Substitutions in a minibinder against toxin HigB-2

Target, toxin HigB-2 from Marinococcus: MHREFIYTPTFDKRWERLKLSDTDLRELEQLLLEDPERGDTETGTGGIKKMRFAPSRSNQGKSGSYRVVYLNIPVTDRTICILIFTKSEQASLSKEEKNELKKLSIQLKQLYGQQ

Starting binder: DIEEVSREAREEFEKNYEKYYKKASGKIRKKLEKKKKDFEKKLKKYEKLAKKNPKGGLFGLLLLQTINYVFFELIKLLQ

The two are predicted to dock like this:
Amino acid sequence: MHREFIYTPTFDKRWERLKLSDTDLRELEQLLLEDPERGDTETGTGGIKKMRFAPSRSNQGKSGSYRVVYLNIPVTDRTICILIFTKSEQASLSKEEKNELKKLSIQLKQLYGQQ
Amino acid sequence: DIEEVSREAREEFEKNYEKYYKKASGKIRKKLEKKKKDFEKKLKKYEKLAKKNPKGGLFGLLLLQTINYVFFELIKLLQ
């Protein structure tokens, strides 16, 4: 199964700031290749998903797990990695934030859902 | 960290705004002007939230930064 992974600049900057490696990214990609639908869909967001990510070797015992926000676009076999944050950074999504994610999902499909 | 993300979001938005406003026609300029008002409102909202609730403020700022990036990528396609 082939799938293109696209990373937003915000995701890349956060990945670097969190000190996550290319090896860690390969682990994330493998998880999404095995099951692109593994995360929970955030209700009211147009299909944006959030998944738990716990890299094998990152920050033993301290950091716990991460959360990855992403969107699958099956038509073009693309997965857009939108944001990453730690469990301790997680906040509940407000209705306004869910509406913004819905608009974002539409825009991402416009950018990356065209063949 | 929060201050850095807030500064980055503002700097990136203003840079892209100036770049595309200069090139834009009336219709696209109107889109840009509306987006600028929306951005400034949301940035202040999330900056205030971050002082009170760092988790909620950080998430909002990161979301805003991503939304702005995608908006300007779409504006780029219209040009």

The target site combined a hydrophobic surface (Ile82, Leu83, Phe85, Leu93, Leu101, Leu104, Leu108, Leu111) with basic residues (Lys13, Arg14, Arg17) and acidic ones (Glu89, Glu96, Glu97, Glu100). The binder's third helix lay along it, and its first two helices added salt bridges. All structures and outcomes were computed, and none was checked by experiment. Below, substituted positions belong to the binder and their contact partners to the target.

1. Gln65Ser and Ile67Arg replaced a glutamine that grazed target Thr10 and Lys13 and an isoleucine resting on Glu100. The candidate ranked about level with the starting design, which remained the current lead. Arg67 paired with Glu100 and reached Leu104, without net benefit in this combination.

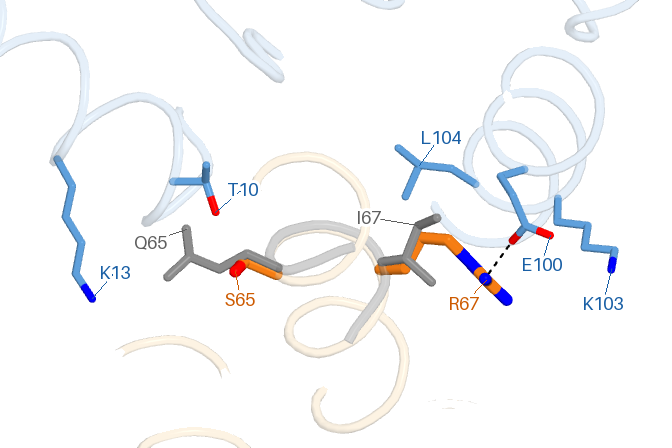
Ile67Arg and Gln65Ser near target Thr10, Lys13, Glu100 and Leu104, with old side chains gray, new ones orange and target residues blue. In every panel, a dashed line is a polar contact in that particular model; a bond that most other predictions lack is treated as absent in the text.

2. Tyr46Arg, Gly56Tyr, Leu58Arg and Ile67His were combined. Tyr46 and Gly56 had skimmed target Glu97, Leu58 had touched Glu89, and Ile67 Glu100. Computed binding went down. Arg46 paired with Glu96 and His67 hydrogen-bonded to Glu100 and Gln107, but Arg58 approached Arg14 and binder Lys55 lost Ser88, which may have outweighed those gains.

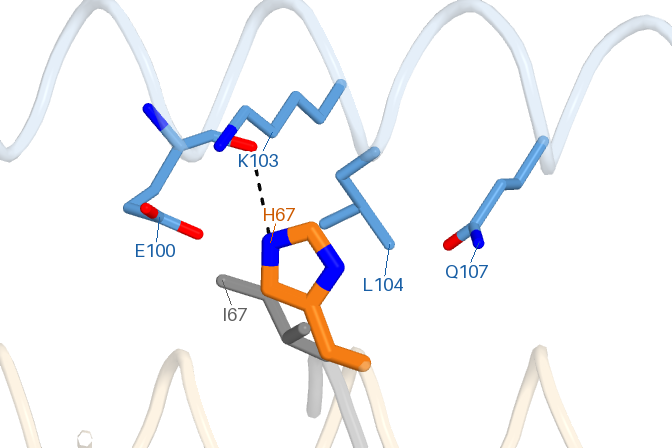
Ile67His with target Glu100, Lys103, Leu104 and Gln107.

3. Leu58Arg and Glu73Lys altered residues lying against target Glu89 and Leu111, respectively. The candidate scored far below the current lead. Arg58 formed a salt bridge with Glu89 but sat close to both Arg14 and Arg17, suggesting repulsion. Lys73 kept the Leu111 contact and may also have contributed.

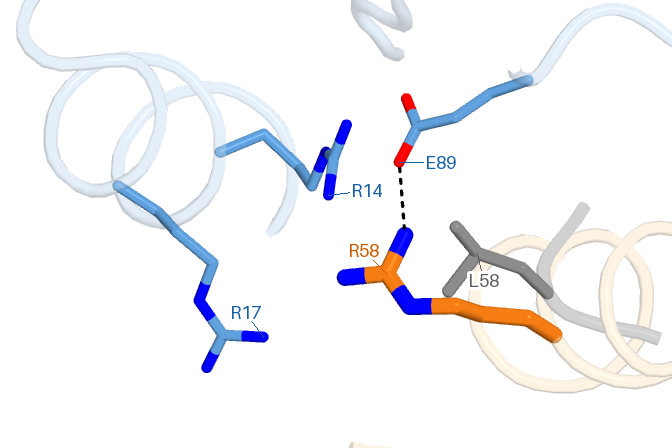
Leu58Arg with target Arg14, Arg17 and Glu89.

4. Gln65Tyr and Val70Gln changed the lightly engaged glutamine and a valine nestled among target Leu104, Gln107, Leu108 and Leu111. Predicted binding was much weaker. Tyr65 hydrogen-bonded to Lys13, whose salt bridge with binder Glu12 disappeared. Gln70 retained only Leu104 and Leu108, and its polar amide probably suited these leucines poorly.

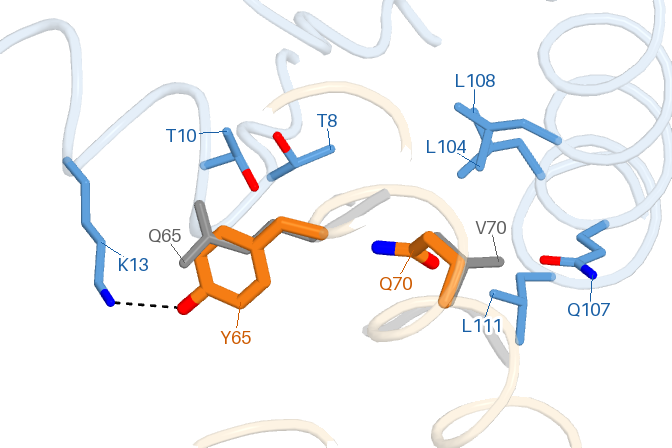
Val70Gln and Gln65Tyr with target Lys13, Leu104, Leu108 and Leu111.

5. This candidate carried Glu12Val, Phe59Leu, Gln65Leu and Leu74Arg. Glu12 had paired with target Lys13; Phe59 had covered Leu83, Phe85, Leu93 and Glu97; Gln65 had brushed Thr10; and Leu74 had met Gln107 and Leu111. The ranking hardly moved. Leu59 touched Ala91 and Leu93, Arg74 hydrogen-bonded to Gln110, and binder Glu8 took over Lys13, perhaps offsetting the losses.

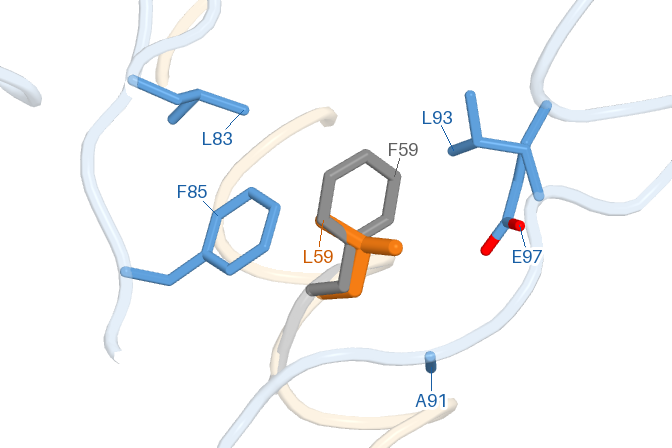
Phe59Leu with target Leu83, Phe85, Ala91 and Leu93.

6. Glu4Ser and Lys45Glu replaced salt-bridge partners of target Arg17 and Glu96, while Gly60Ala and Leu77Thr changed residues near Glu97 and on Leu111. Computed binding was essentially unchanged. Both bridges vanished, Glu45 faced the like-charged Glu96, and binder Glu8 gained Lys13. These peripheral pairs apparently mattered little.

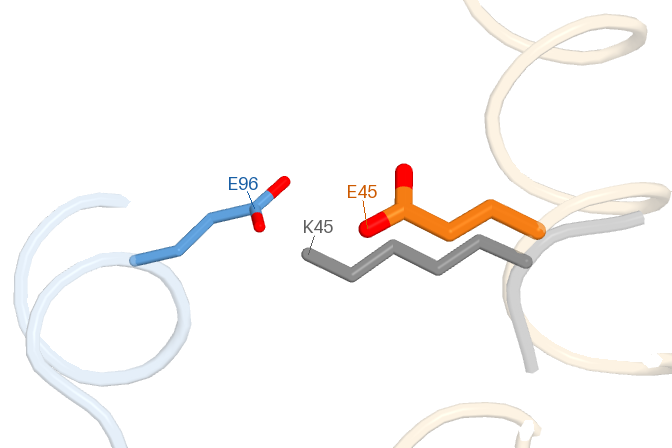
Lys45Glu with target Glu96.

7. Tyr46Val and Glu73Tyr replaced residues that grazed target Glu97 and leaned on Leu111, respectively. The candidate ranked far lower. Val46 made no lasting contact, and Tyr73 still touched Leu111. The contacts did not explain so large a drop, although bulk at position 73 was a possible cause.

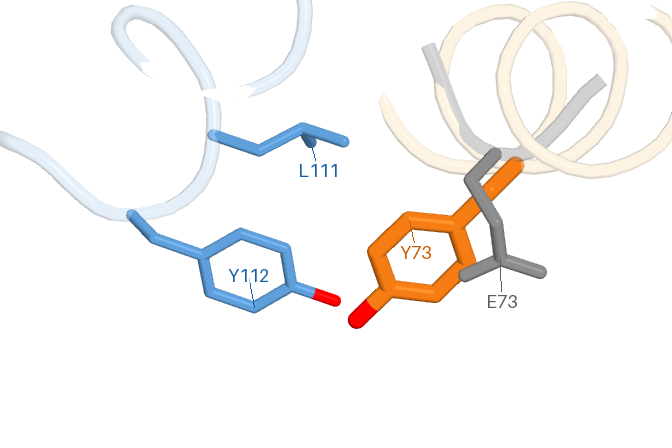
Glu73Tyr with target Leu111 and Tyr112.

8. Gln65His and Val70Ser revisited the glutamine beside target Thr10 and Lys13 and the valine in the leucine cluster. The pair was computed to be unfavorable. His65 remained marginal, while Ser70 hydrogen-bonded to Gln107 but left all three leucines. As in candidate 4, position 70 seemed to need a nonpolar side chain.

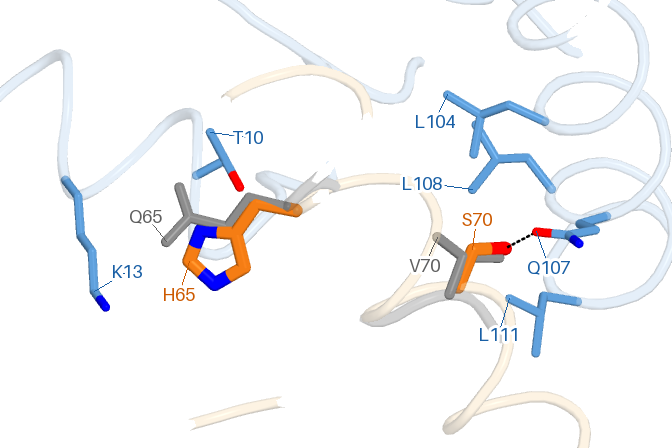
Val70Ser and Gln65His with target Thr10, Lys13, Gln107 and the nearby leucines.

9. Gly56Lys added a side chain where glycine had scarcely reached target Ala91 and Glu97, and Ile67Leu reshaped the residue on Glu100. Computed binding went up, and this candidate became the current lead. Lys56 touched Ala91, hydrogen-bonded to the Ser92 backbone and paired with Glu97, while Leu67 extended to Leu104. Either the charge pairing or the added packing could have been responsible.

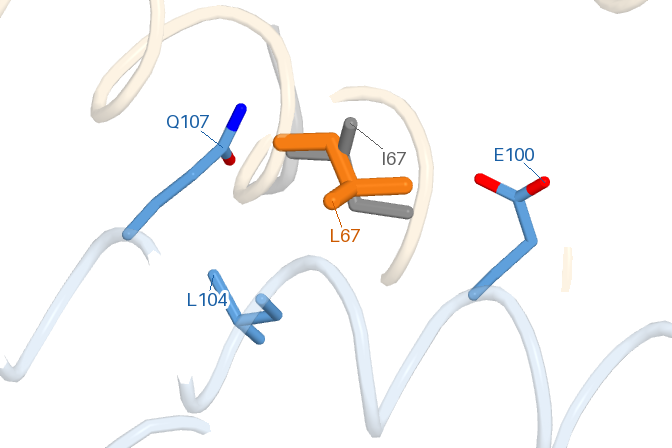
Ile67Leu with target Glu100, Leu104 and Gln107.

10. Leu63Lys, Leu67Phe, Tyr69Ala and Leu74Val altered contacts with target Leu101, with Glu100 and Leu104, with Pro9, and with Gln107 and Leu111, respectively. The candidate was predicted to bind much more weakly. The binder shifted, with Lys63 leaving Leu101 to pair with Glu97 and Phe67 leaving Leu104. A charge and a large ring may have disrupted the central packing, though no substitution was isolated.

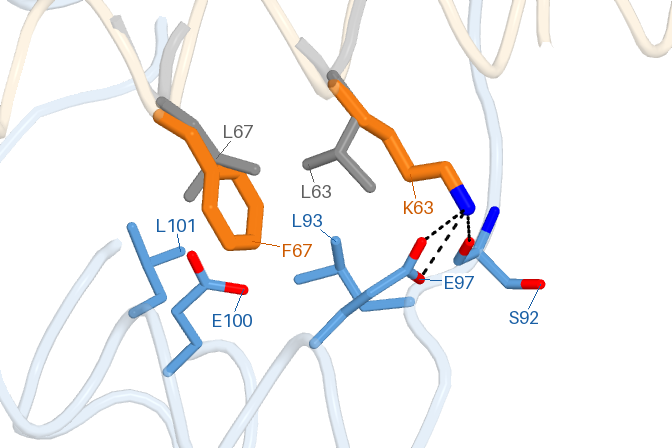
Leu67Phe and Leu63Lys with target Leu93, Glu97, Glu100 and Leu101, the old binder overlaid on the new pose.

11. Lys55Asn and Thr66Val came next. Lys55 had touched target Glu89 and hydrogen-bonded to the Ser88 backbone; Thr66 had touched Thr8 and Leu104 and hydrogen-bonded to Thr10. The candidate scored above the current lead and replaced it. Asn55 preserved the backbone bond, while Val66 packed against Thr10, Ile82, Leu83 and Leu104. Exchanging a hydroxyl for a methyl probably suited this largely nonpolar pocket.

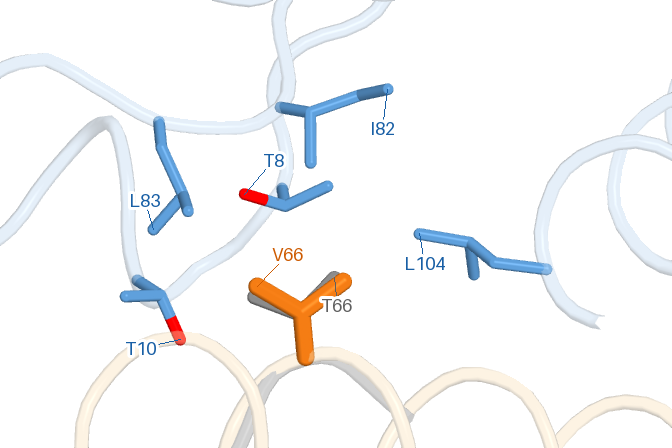
Thr66Val with target Thr10, Ile82, Leu83 and Leu104.

12. Glu4Ser, Tyr46Leu, Leu62Phe and Leu67Ile were combined. Glu4 had paired with target Arg17, Tyr46 had skimmed Glu97, Leu62 had rested on Thr10 and Arg14, and Leu67 on Glu100 and Leu104. Predicted binding stayed about the same. Phe62 gained Leu83 while Ile67 lost Leu104, possibly an even trade. Tolerance of Leu46 pointed toward Tyr73 as the problem in candidate 7.

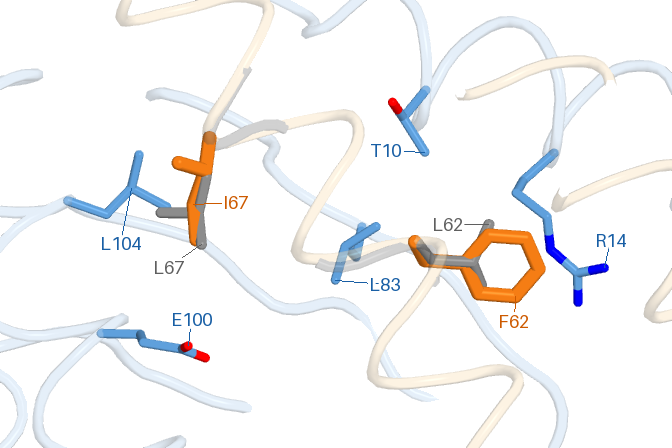
Leu62Phe and Leu67Ile with target Thr10, Arg14, Leu83, Glu100 and Leu104.

13. Asn55Arg and Val66Gln replaced the residue bonded to the target Ser88 backbone and the valine against Ile82, Leu83 and Leu104. The candidate ranked lower. Arg55 lost the Ser88 bond. Gln66 kept the packing and added hydrogen bonds to Thr8, Thr10 and the Ile82 backbone, which may not have repaid the cost of burying an amide.

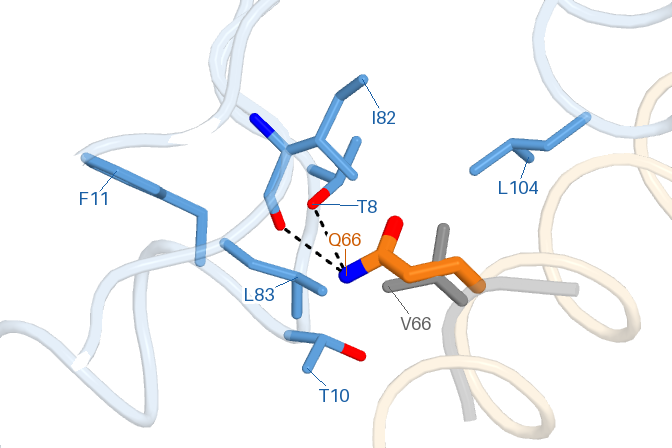
Val66Gln with target Thr8, Thr10, Ile82, Leu83 and Leu104.

14. Leu58Phe, Tyr69Asp and Glu73Ala changed residues touching target Glu89, Pro9 and Leu111, respectively, and Leu61Phe changed one with no lasting contact. The set was computed to be favorable and became the current lead. All three contacts persisted, and Phe61 stayed off the target. Asp69 added hydrogen bonds to the side chain and backbone of Thr10, a plausible source of the gain. Binder Lys56 lost its Glu97 bridge, while binder Tyr46 hydrogen-bonded to that glutamate.

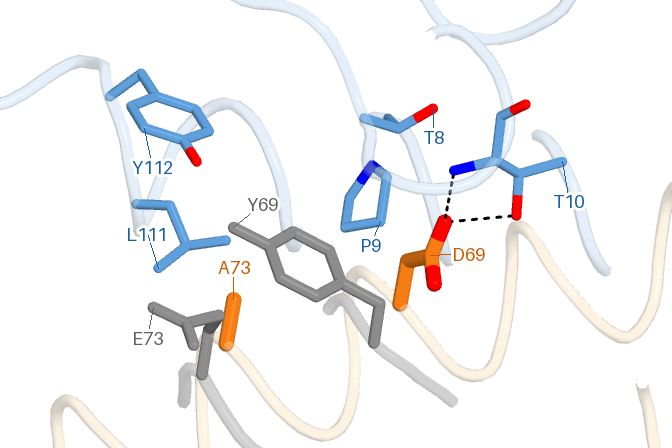
Tyr69Asp and Glu73Ala with target Pro9, Thr10 and Leu111.

15. This candidate carried Asn55Lys, Gln65Arg, Leu67Lys and Asp69Tyr. Asn55 had bonded to target Ser88, Gln65 had touched Thr10, Leu67 had covered Glu100 and Leu104, and Asp69 had bonded to Thr10. Computed binding fell sharply. Lys55 kept Ser88, but Arg65 approached Lys13, Lys67 gave up Leu104 while pairing with Glu100, and Tyr69 lost the Thr10 bonds. Repulsion and lost contacts probably added up.

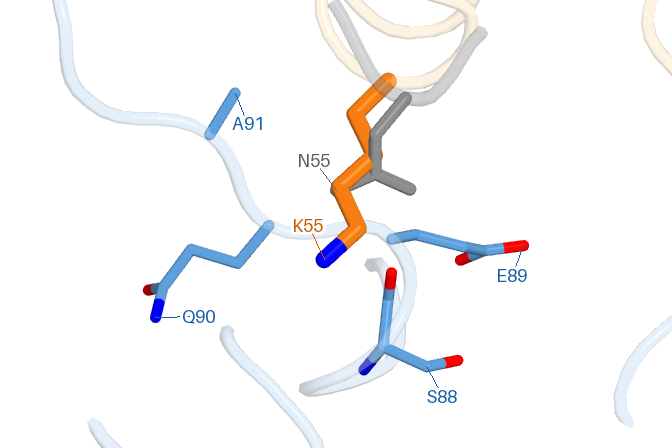
Asn55Lys with target Ser88 and Glu89.

16. Glu12Ser, Lys56Ile, Phe58Val and Leu63Val replaced the respective partners of target Lys13, Ser92, Glu89, and Glu97 with Leu101. The candidate scored far below the current lead. Val58 retained Glu89, but the Lys13 and Ser92 interactions disappeared, as did the bond from binder Asn55 to Ser88. Val63 hardly reached Leu101 and was probably too short.

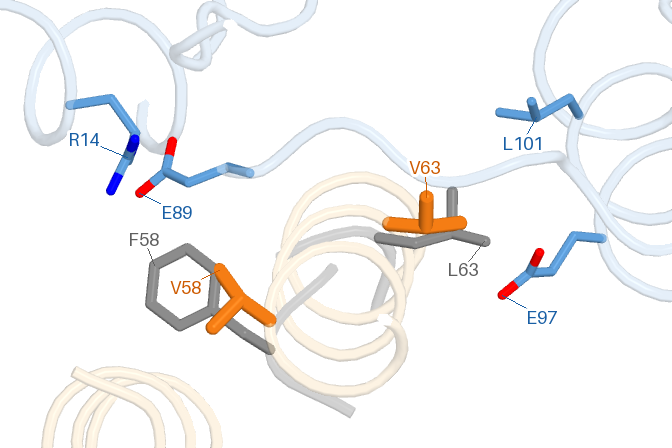
Phe58Val and Leu63Val with target Arg14, Glu89, Glu97 and Leu101.

17. Asp69Tyr and Leu74Lys changed the aspartate bonded to target Thr10 and the leucine against Gln107, Gln110 and Leu111. The candidate was predicted to bind more weakly. Tyr69 exchanged the Thr10 bonds for one to Tyr112, while Lys74 hydrogen-bonded to Gln110. Because candidate 5 had tolerated arginine at position 74, losing Asp69 was the likelier cause.

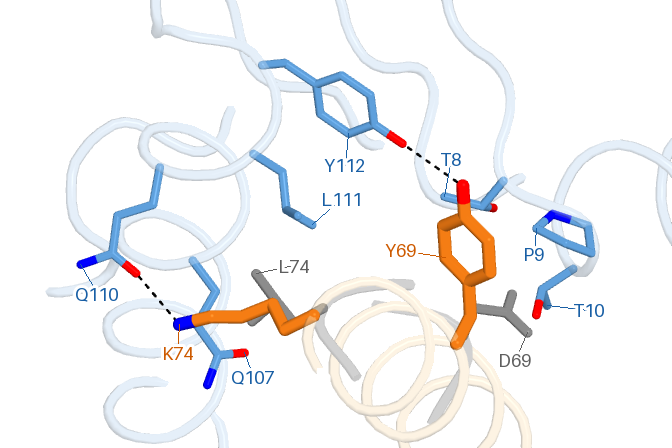
Asp69Tyr and Leu74Lys with target Pro9, Thr10, Gln110, Leu111 and Tyr112.

The best design was candidate 14, which ranked far above the start and had a confidently predicted interface. It carried Lys55Asn, Gly56Lys, Leu58Phe, Leu61Phe, Thr66Val, Ile67Leu, Tyr69Asp and Glu73Ala.

Final binder: DIEEVSREAREEFEKNYEKYYKKASGKIRKKLEKKKKDFEKKLKKYEKLAKKNPNKGFFGFLLLQVLNDVFFALIKLLQ

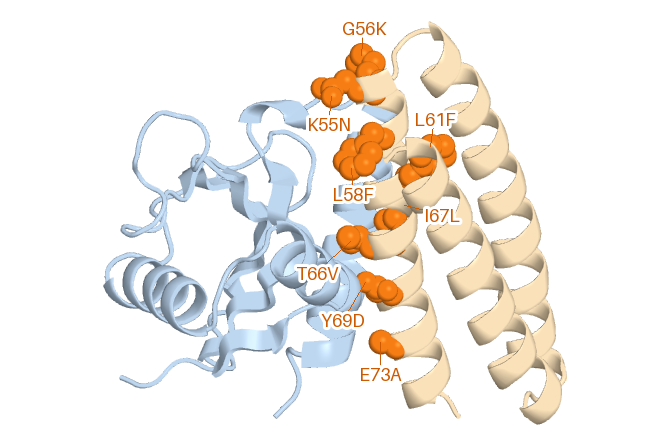
The final complex, with the target pale blue, the binder pale orange and side chains that differ from the start as orange spheres.

Although every candidate combined substitutions, leaving single effects inferred, the predictions favored an interface carried by the binder's third helix. Its core was nonpolar and moderate in size: Leu63 on target Leu101, Val66 on Ile82 and Leu83, Leu67 on Leu104, and Val70 on Leu104 and Leu108, flanked by hydrophobic residues at 58, 59 and 62. Around this core they favored binder Asp69 bonded to target Thr10, Asn55 to the Ser88 backbone, Lys56 to Ser92, and a small residue at 73. They disfavored polar residues at binder positions 66 and 70, a short or charged residue at 63, long or bulky replacements at 73, and arginine at 58 or 65 near the target's basic patch. Outer salt bridges appeared expendable, and added charge pairs did not seem to compensate for lost core packing.